The starting design was a 70-residue minibinder that laid two helices against the endoribonuclease YbeY from Candidatus Uhrbacteria bacterium.

Target sequence: MIRPQINQALVPAPSRIALPWLKRLLRAIEKRLRLRGIWTLSIAFVDHRTMRRLNLTYRDRGRVTDILSFAGVGDGQSLGELVLAWPYVRDEAKRNKKSLKEELALLLIHGVLHLVGYDHETARDASKMLPLQEKILQDFLKR

Starting binder sequence: MKEKILKVLERIMKKLKKKGGKKIKKLLEYAIRLFIAVEQGNPALESVEVSDSDSDEEVFEKLLKAWRKQ

The two are predicted to dock like this:
């Protein structure tokens, strides 16, 4: 079971994630992954400036990122942290003609899959991660 | 003061990134959360006084103490 902590103070109030919605999404992920145990997950929304500083400080690659994942370790069963650039989420939802919640669901599924060890940098890794990501999203959206 | 604290946290994050182990990764997690909280103007962290004689580690400990008390 994933127990979320979320910092969304920067997000406009009408656009903030309701905790029941987030928990339902996390239950869909846990079910598909058959995740056992109790895990904490930290989620934070930041602006572009904060994201840029974290990228420059923490990552070696110059990839444009809209989400950062920081794997947790052992003690207290921390799954890790997901940091999302709020302006990116907003803009991607508009560009893809999706609701904010649908875009957020996709990004959060993607981030959690990274935290549990999935990758999509090679074609082999992508052939495993992306179909699983899509299955979870469809399971979640049909409810 | 805010920028000075952010630069300390950036140096701490870089130092911790180079190291391994469970305790180090936990400290890195805290440093990232503190960085975001300071950037976003957390009141408990804004009241932390940092002197020029404080080492980066001393600043980090002050921030952790203030953050845990809220």
């Amino acid at each position: 079971m994933i127990r979320p902590q979320i910092n969304q103070a920067l997000v406009p109030a009408p656009s903030r994630i309701a905790l029941p919605w987030l928990k339902r999404l996390l239950r869909a992920i846990e079910k598909r992954l058959r995740l056992r145990g109790i895990w904490t997950l930290s989620i934070a929304f930041v602006d572009h400036r904060t994201m840029r500083r974290l990228n420059l400080t923490y990552r070696d690659r110059g990839r444009v990122t809209d989400i950062l994942s920081f794997a947790g370790v052992g003690d207290g069963q921390s799954l890790g942290e997901l940091v999302l650039a709020w302006p990116y989420v907003r803009d991607e939802a508009k560009r893809n003609k999706k609701s904010l919640k649908e875009e957020l669901a996709l990004l959060l599924i993607h981030g959690v899959l990274h935290l549990v060890g999935y990758d999509h940098e090679t074609a082999r890794d992508a052939s495993k991660m992306l179909p699983l990501q899509e299955k979870i999203l469809q399971d979640f959206l049909k409810r | 003061m805010k920028e000075k604290i952010l630069k300390v946290l950036e140096r701490i994050m870089k130092k911790l990134k180079k190291k391994g182990g469970k305790k180090i990764k936990k400290l890195l997690e805290y440093a990232i959360r503190l960085f975001i909280a300071v950037e976003q103007g957390n009141p408990a962290l804004e009241s932390v006084e940092v002197s020029d004689s404080d080492s980066d580690e001393e600043v980090f400990e002050k921030l952790l103490k203030a953050w845990r008390k809220q």

All structures, and all judgments of whether a replacement strengthened, weakened or preserved binding, came from computation rather than measurement.

The binder's second helix set Leu28, Ile32, Phe35 and Ile36 against a largely hydrophobic target surface that included Val46, Leu54, Tyr58, Phe70 and Val83. Polar contacts flanked this core: binder Glu29 met target Ser78, binder Arg33 met target Glu81, and binder Gln40 met target Asn7 and Phe45. The first helix ran along the target helix bearing Arg49, Arg53 and Thr57, and binder Glu3, Glu10 and Glu39 each formed a salt bridge with target Arg53.

## Step 1: Phe35 and Gln40

Tyrosine in place of Phe35, together with asparagine in place of Gln40, was predicted to impair binding severely. Binder Phe35 had rested against target Thr50, Arg53 and Leu54, while binder Gln40 had hydrogen-bonded to target Asn7 and the backbone of Phe45. The variant could not be placed reliably. The added hydroxyl may have fitted poorly, or the shorter amide may have fallen short of its partners, but the effects could not be separated. The starting design remained the parent sequence.

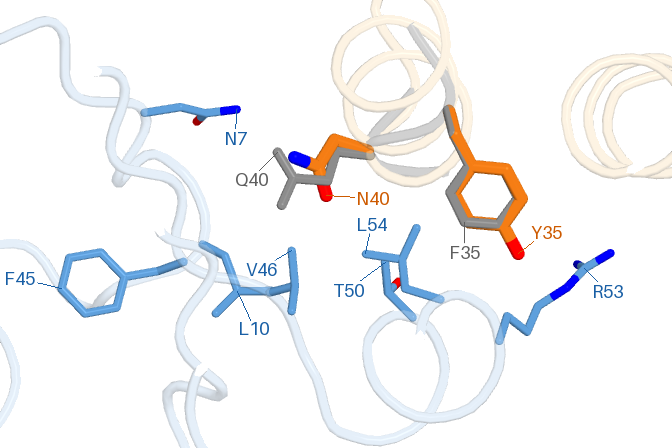
Tyrosine in place of Phe35 and asparagine in place of Gln40, laid onto the earlier pose near target Asn7, Phe45, Thr50 and Leu54, with old side chains gray, new ones orange and target residues blue. Here and below, any dashes link polar atoms that lie close in one sampled model; the text counts only contacts that most of the models share.

## Step 2: Ile36

With tyrosine in place of Ile36, the design was predicted to bind far more weakly and was set aside. The isoleucine had nestled among target Val46, Leu54 and Val83, and no dependable binding mode emerged for the variant. A large ring with a polar tip probably could not fit this aliphatic patch.

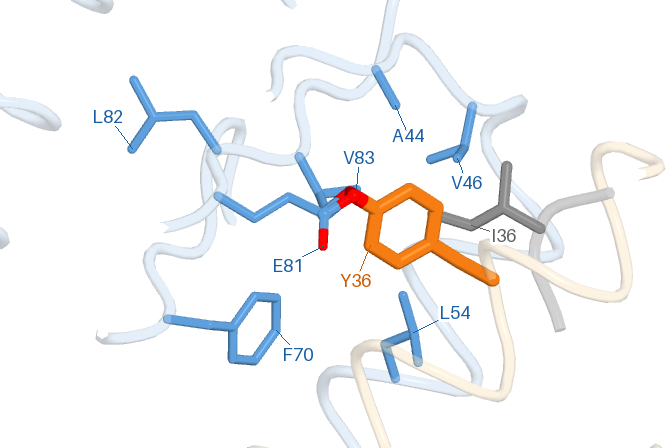
Tyrosine in place of Ile36, with target Val46, Leu54, Phe70 and Val83.

## Step 3: Phe35

Leucine in place of Phe35 was expected to leave affinity about the same. Leucine still lay against target Arg53 and Leu54 but no longer reached Thr50. Binder Glu10 drew against target Arg53, and binder Glu39 lost its salt bridge to target Arg49. A smaller hydrophobic group apparently sufficed in this background, but it was not adopted.

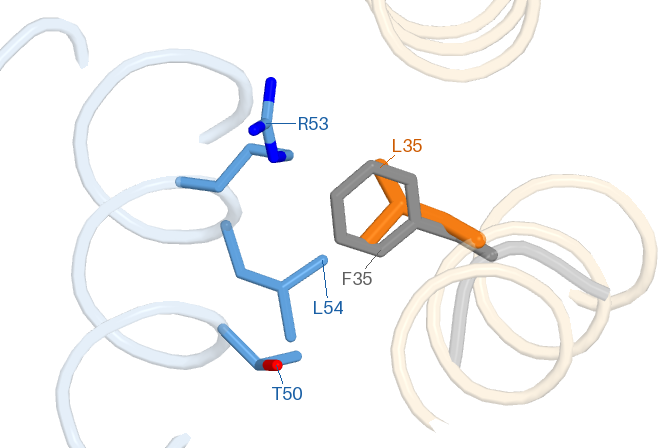
Leucine in place of Phe35, beside target Thr50, Arg53 and Leu54.

## Step 4: Ile32

Phenylalanine in place of Ile32 was predicted to impair binding and was dropped. The isoleucine had leaned on target Phe70, whereas the variant's position on the target was uncertain. Aromatic rings can pair favorably, but this site probably lacked room for another.

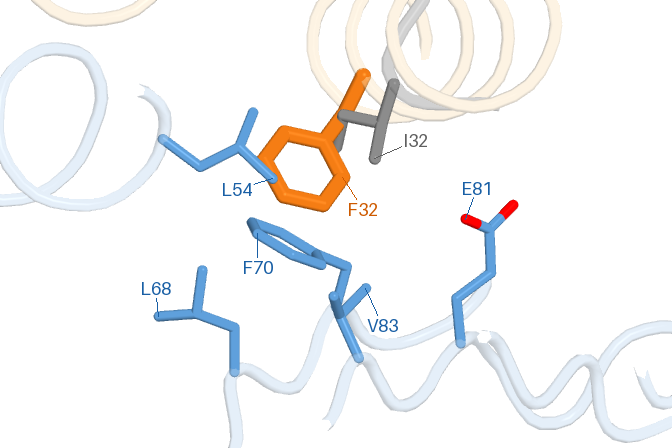
Phenylalanine in place of Ile32, near target Leu54, Phe70 and Glu81.

## Step 5: Arg33

Glutamine in place of Arg33 was expected to enhance affinity. The arginine's salt bridge with target Glu81 gave way to a hydrogen bond, the two side chains stayed in close contact, and binder Ile32 now touched that glutamate too. The shorter, neutral amide may have let the helix settle more snugly, outweighing the lost charge pair. This variant became the parent sequence.

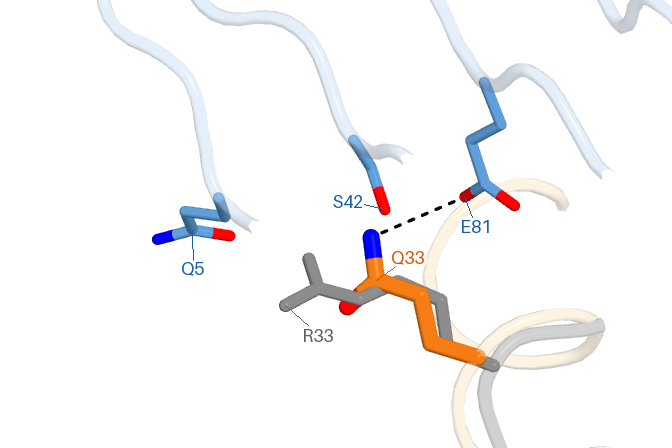
Glutamine in place of Arg33, with target Gln5, Ser42 and Glu81.

## Step 6: Gln40

Arginine in place of Gln40 gave a design predicted to bind much more weakly, and it was discarded. Glutamine had hydrogen-bonded to target Asn7 and the Phe45 backbone, but the variant yielded no trustworthy complex. An amide can both donate and accept hydrogen bonds, so arginine, a longer and charged donor, was plausibly a poor match.

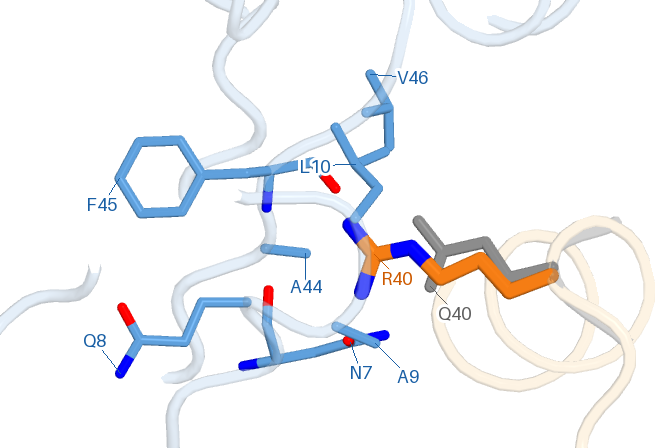
Arginine in place of Gln40, laid onto the earlier pose near target Asn7, Phe45 and Val46.

## Step 7: Glu3

Alanine in place of Glu3 was expected to reduce affinity. The glutamate had formed a salt bridge with target Arg53, whereas alanine made no lasting contact. That charge pair seemed to matter even this near the binder's N-terminus, and the glutamate stayed.

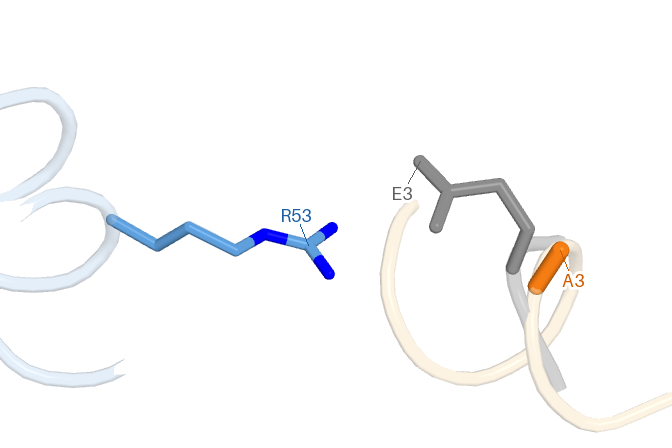
Alanine in place of Glu3, with target Arg53.

## Step 8: Glu29 and Ile32

Glutamine in place of Glu29 and phenylalanine in place of Ile32 were together predicted to impair binding greatly, and neither was kept. Binder Glu29 had hydrogen-bonded to target Ser78, binder Ile32 had contacted target Phe70, and both had touched target Glu81. No reliable arrangement was found for the variant. Phenylalanine had already been unfavorable alone, making crowding a likely contributor, but the glutamine's share was unknown.

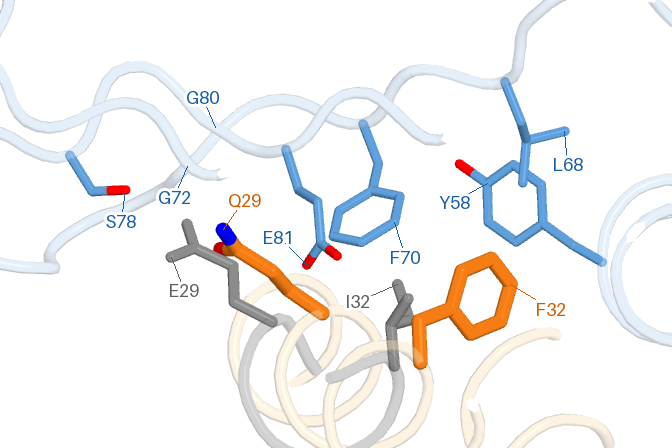
Glutamine in place of Glu29 and phenylalanine in place of Ile32, near target Tyr58, Phe70, Ser78 and Glu81.

## Step 9: Phe35

Serine in place of Phe35 was expected to reduce affinity sharply. The ring had covered target Thr50, Arg53 and Leu54, and without it the binder had no well-defined placement. A small polar side chain presumably left a gap in the hydrophobic core. The parent sequence stood.

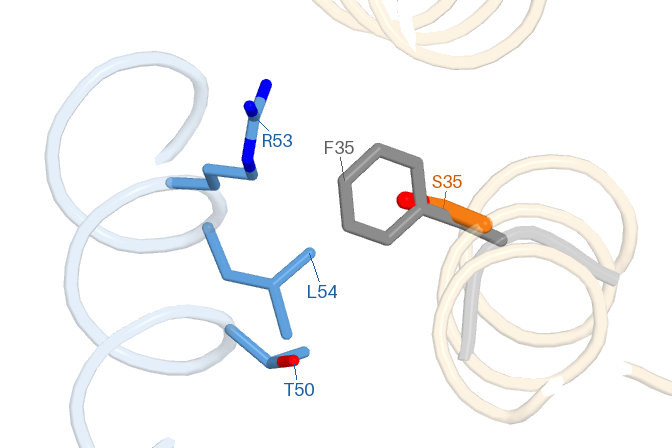
Serine in place of Phe35, beside target Thr50, Arg53 and Leu54.

## Step 10: Glu39

With threonine in place of Glu39, predicted binding was essentially unchanged. In this parent sequence the glutamate only grazed target Thr50 and Arg53, and threonine merely brushed target Thr50. Little contact seemed to be lost or gained, and the replacement was not carried forward.

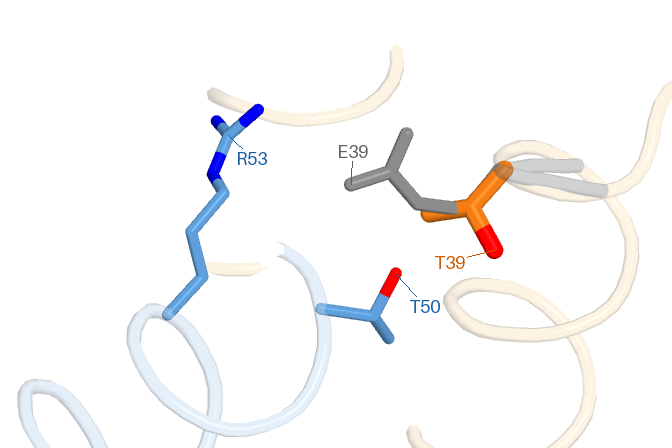
Threonine in place of Glu39, near target Thr50 and Arg53.

## Step 11: Phe35

Histidine in place of Phe35 was predicted to impair binding and was not retained. Histidine kept the contacts with target Arg53 and Leu54 but lost Thr50, which binder Glu39 picked up. Leucine had lost the same contact without evident cost, so histidine's greater polarity was the likelier explanation.

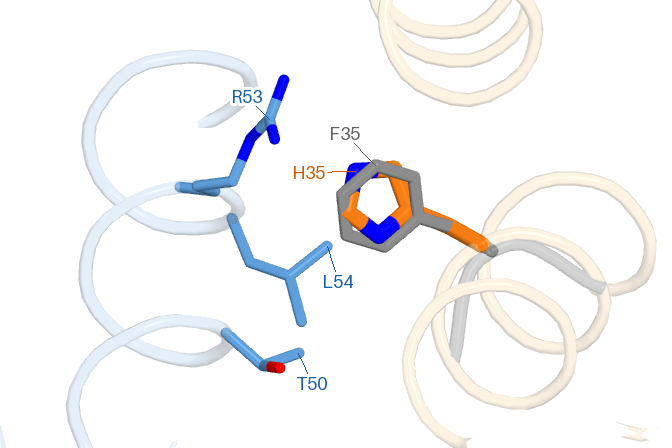
Histidine in place of Phe35, with target Thr50, Arg53 and Leu54.

## Step 12: Leu28

With glutamate in place of Leu28, the design was predicted to bind more tightly. Leucine had simply rested against target Tyr58, while glutamate kept that contact and added a hydrogen bond. Binder Met13 and Ile32 also closed in on the tyrosine, although binder Glu10 and Met13 lost touch with target Thr57. Glutamate probably suited the site because its methylene groups could meet the ring while its carboxylate engaged the hydroxyl. Glu28 joined Gln33 in the parent sequence.

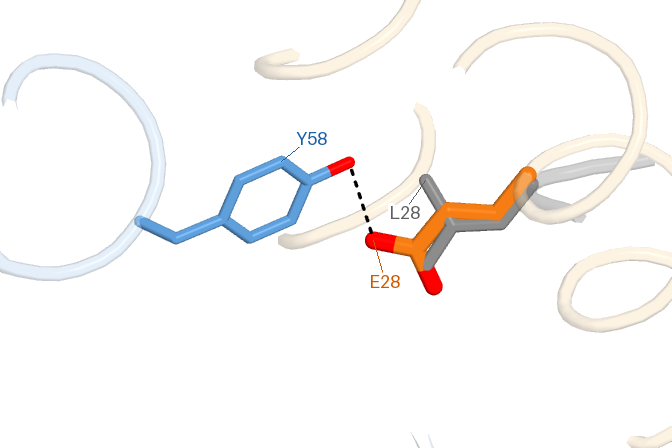
Glutamate in place of Leu28, beside target Tyr58.

## Step 13: Phe35

Leucine in place of Phe35, tried on the updated parent sequence, was expected to reduce affinity. It again held target Arg53 and Leu54 and missed Thr50. This time binder Ile36 also lost target Leu54, and binder Lys22 lost target Val73. These wider losses may explain why a previously neutral replacement now carried a cost. Phenylalanine was retained.

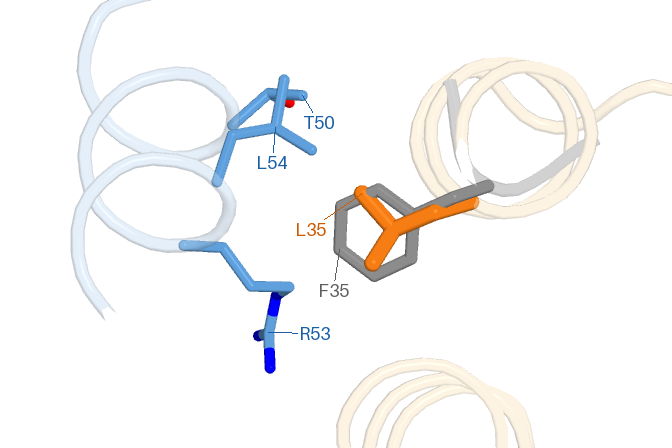
Leucine in place of Phe35, near target Thr50, Arg53 and Leu54.

## Step 14: Glu29 and Ile32

Glutamine in place of Glu29, combined with valine in place of Ile32, was predicted to preserve binding. Binder position 29 traded its contacts with target Ser78 and Glu81 for hydrogen bonds to the backbone of target Phe70 and Ala71. Valine kept target Tyr58 and Phe70 but lost Glu81, and binder Lys17 came to rest against target Thr57. Gains and losses seemingly balanced, and the parent sequence was unchanged.

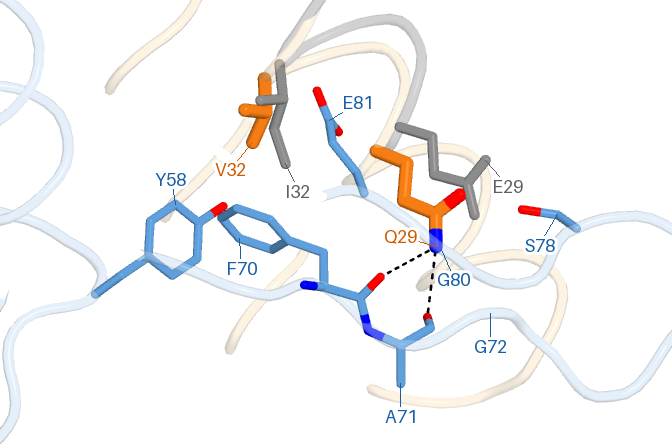
Glutamine in place of Glu29 and valine in place of Ile32, with target Tyr58, Phe70, Ala71, Ser78 and Glu81.

## Step 15: Glu29 and Glu39

Glutamine in place of Glu29, paired with methionine in place of Glu39, was predicted to improve binding. Binder Gln29 kept the hydrogen bond to target Ser78 but no longer pressed against Glu81. Binder Glu39 had formed a salt bridge with target Arg53 in this parent sequence, whereas methionine lay across target Arg49, Thr50 and Arg53. Binder Ile32 and Ile36 lost contact with target Glu81 and Ala44, respectively.

Methionine may have exploited the nonpolar stems of the arginines, and glutamine may have eased repulsion from target Glu81. Neither was tested alone, so the gain belonged to the pair, and both were carried forward.

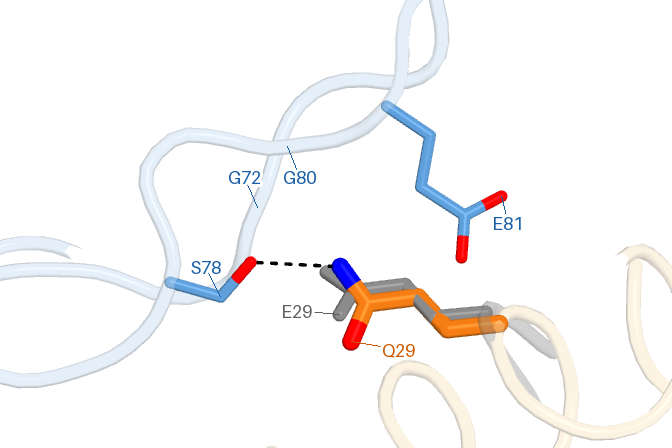
Glutamine in place of Glu29, near target Gly72, Ser78, Gly80 and Glu81.

## Step 16: Ile32

Valine in place of Ile32 made no appreciable difference to expected affinity and was not adopted. Like isoleucine, it contacted target Tyr58 and Phe70, while binder Lys17 settled against target Thr57. Isoleucine's extra carbon appeared dispensable.

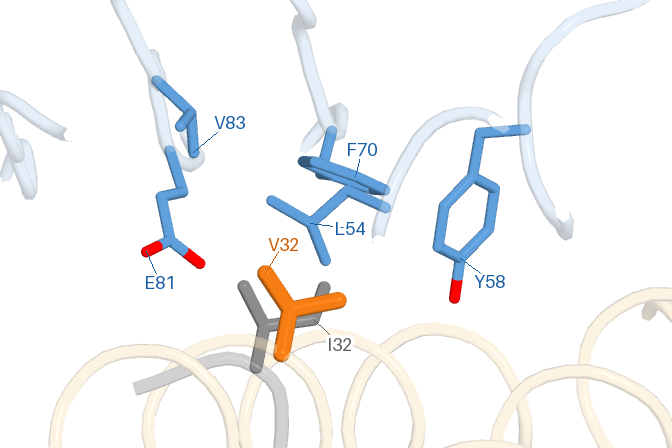
Valine in place of Ile32, with target Leu54, Tyr58 and Phe70.

## Step 17: Lys17

With histidine in place of Lys17, the design was predicted to bind about as tightly as before. Histidine stayed against target Tyr58 but lacked lysine's hydrogen bond to the backbone of target Thr57, a residue that binder Met13 now touched again. That bond was perhaps minor, or its loss was offset. Lysine remained in the parent sequence.

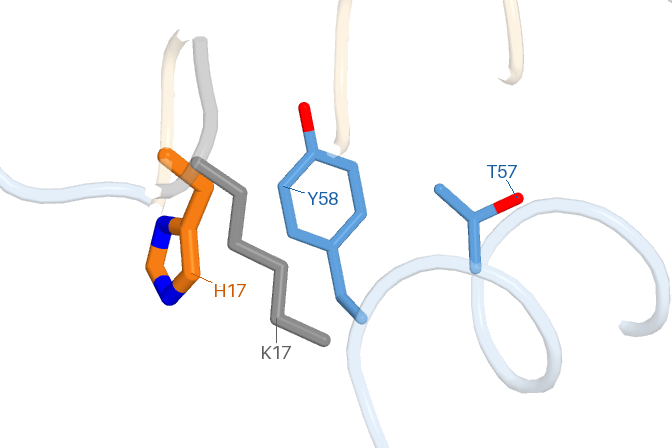
Histidine in place of Lys17, beside target Thr57 and Tyr58.

## Step 18: Lys17 and Ile32

Histidine in place of Lys17 and valine in place of Ile32 were jointly expected to leave affinity much as it was. Both still touched target Tyr58, and valine kept target Phe70. Target Thr57 again lost the backbone hydrogen bond and gained contact with binder Met13, while binder Ile36 slipped away from target Leu54. The replacements seemed as tolerable together as apart, and neither was kept.

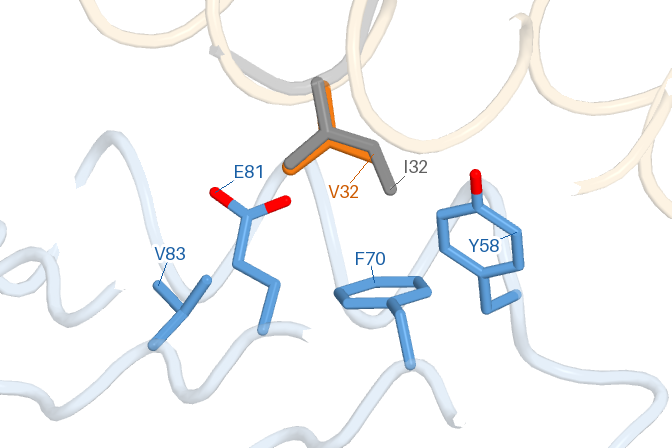
Valine in place of Ile32, near target Tyr58, Phe70, Glu81 and Val83.

## The resulting design

The best design carried glutamate in place of Leu28, glutamine in place of Glu29, glutamine in place of Arg33 and methionine in place of Glu39. It was predicted to bind far more tightly than the starting design, and its interface was modelled with confidence.

Final binder sequence: MKEKILKVLERIMKKLKKKGGKKIKKLEQYAIQLFIAVMQGNPALESVEVSDSDSDEEVFEKLLKAWRKQ

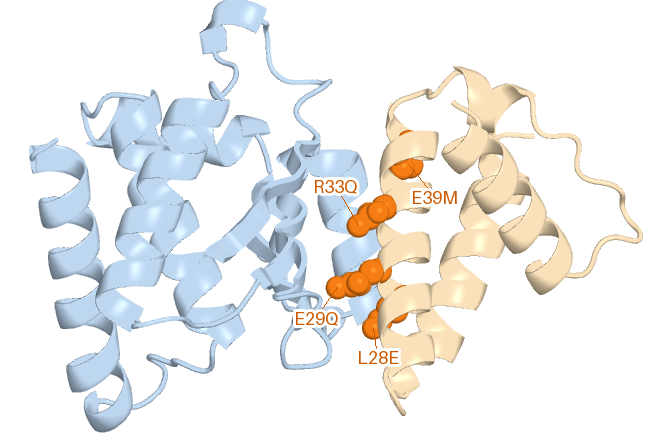
The whole final complex, with the target pale blue, the binder pale orange and the side chains that differ from the start as orange spheres.

## What the target wanted from a binder

The predictions favored a closely fitted hydrophobic core at binder positions 32, 35 and 36. Position 32 suited isoleucine or valine against target Tyr58 and Phe70, and position 36 suited isoleucine against target Val46, Leu54 and Val83. The aromatic residues tried at these two sites were disfavored. At position 35, over target Thr50, Arg53 and Leu54, phenylalanine was the most dependable choice: leucine was tolerated in one background but not another, histidine fared worse, and serine much worse.

Around that core, the predictions favored hydrogen-bonding side chains on the binder: Glu28 for target Tyr58, Gln33 rather than arginine for target Glu81, and Gln40 for target Asn7 and the Phe45 backbone, where arginine was strongly disfavored. Binder Gln29, at target Ser78, and binder Met39, across target Arg49, Thr50 and Arg53, were favored as a pair over the glutamates. On the binder's first helix, position 17 accepted lysine or histidine, while the predictions favored keeping the acidic Glu3 opposite target Arg53.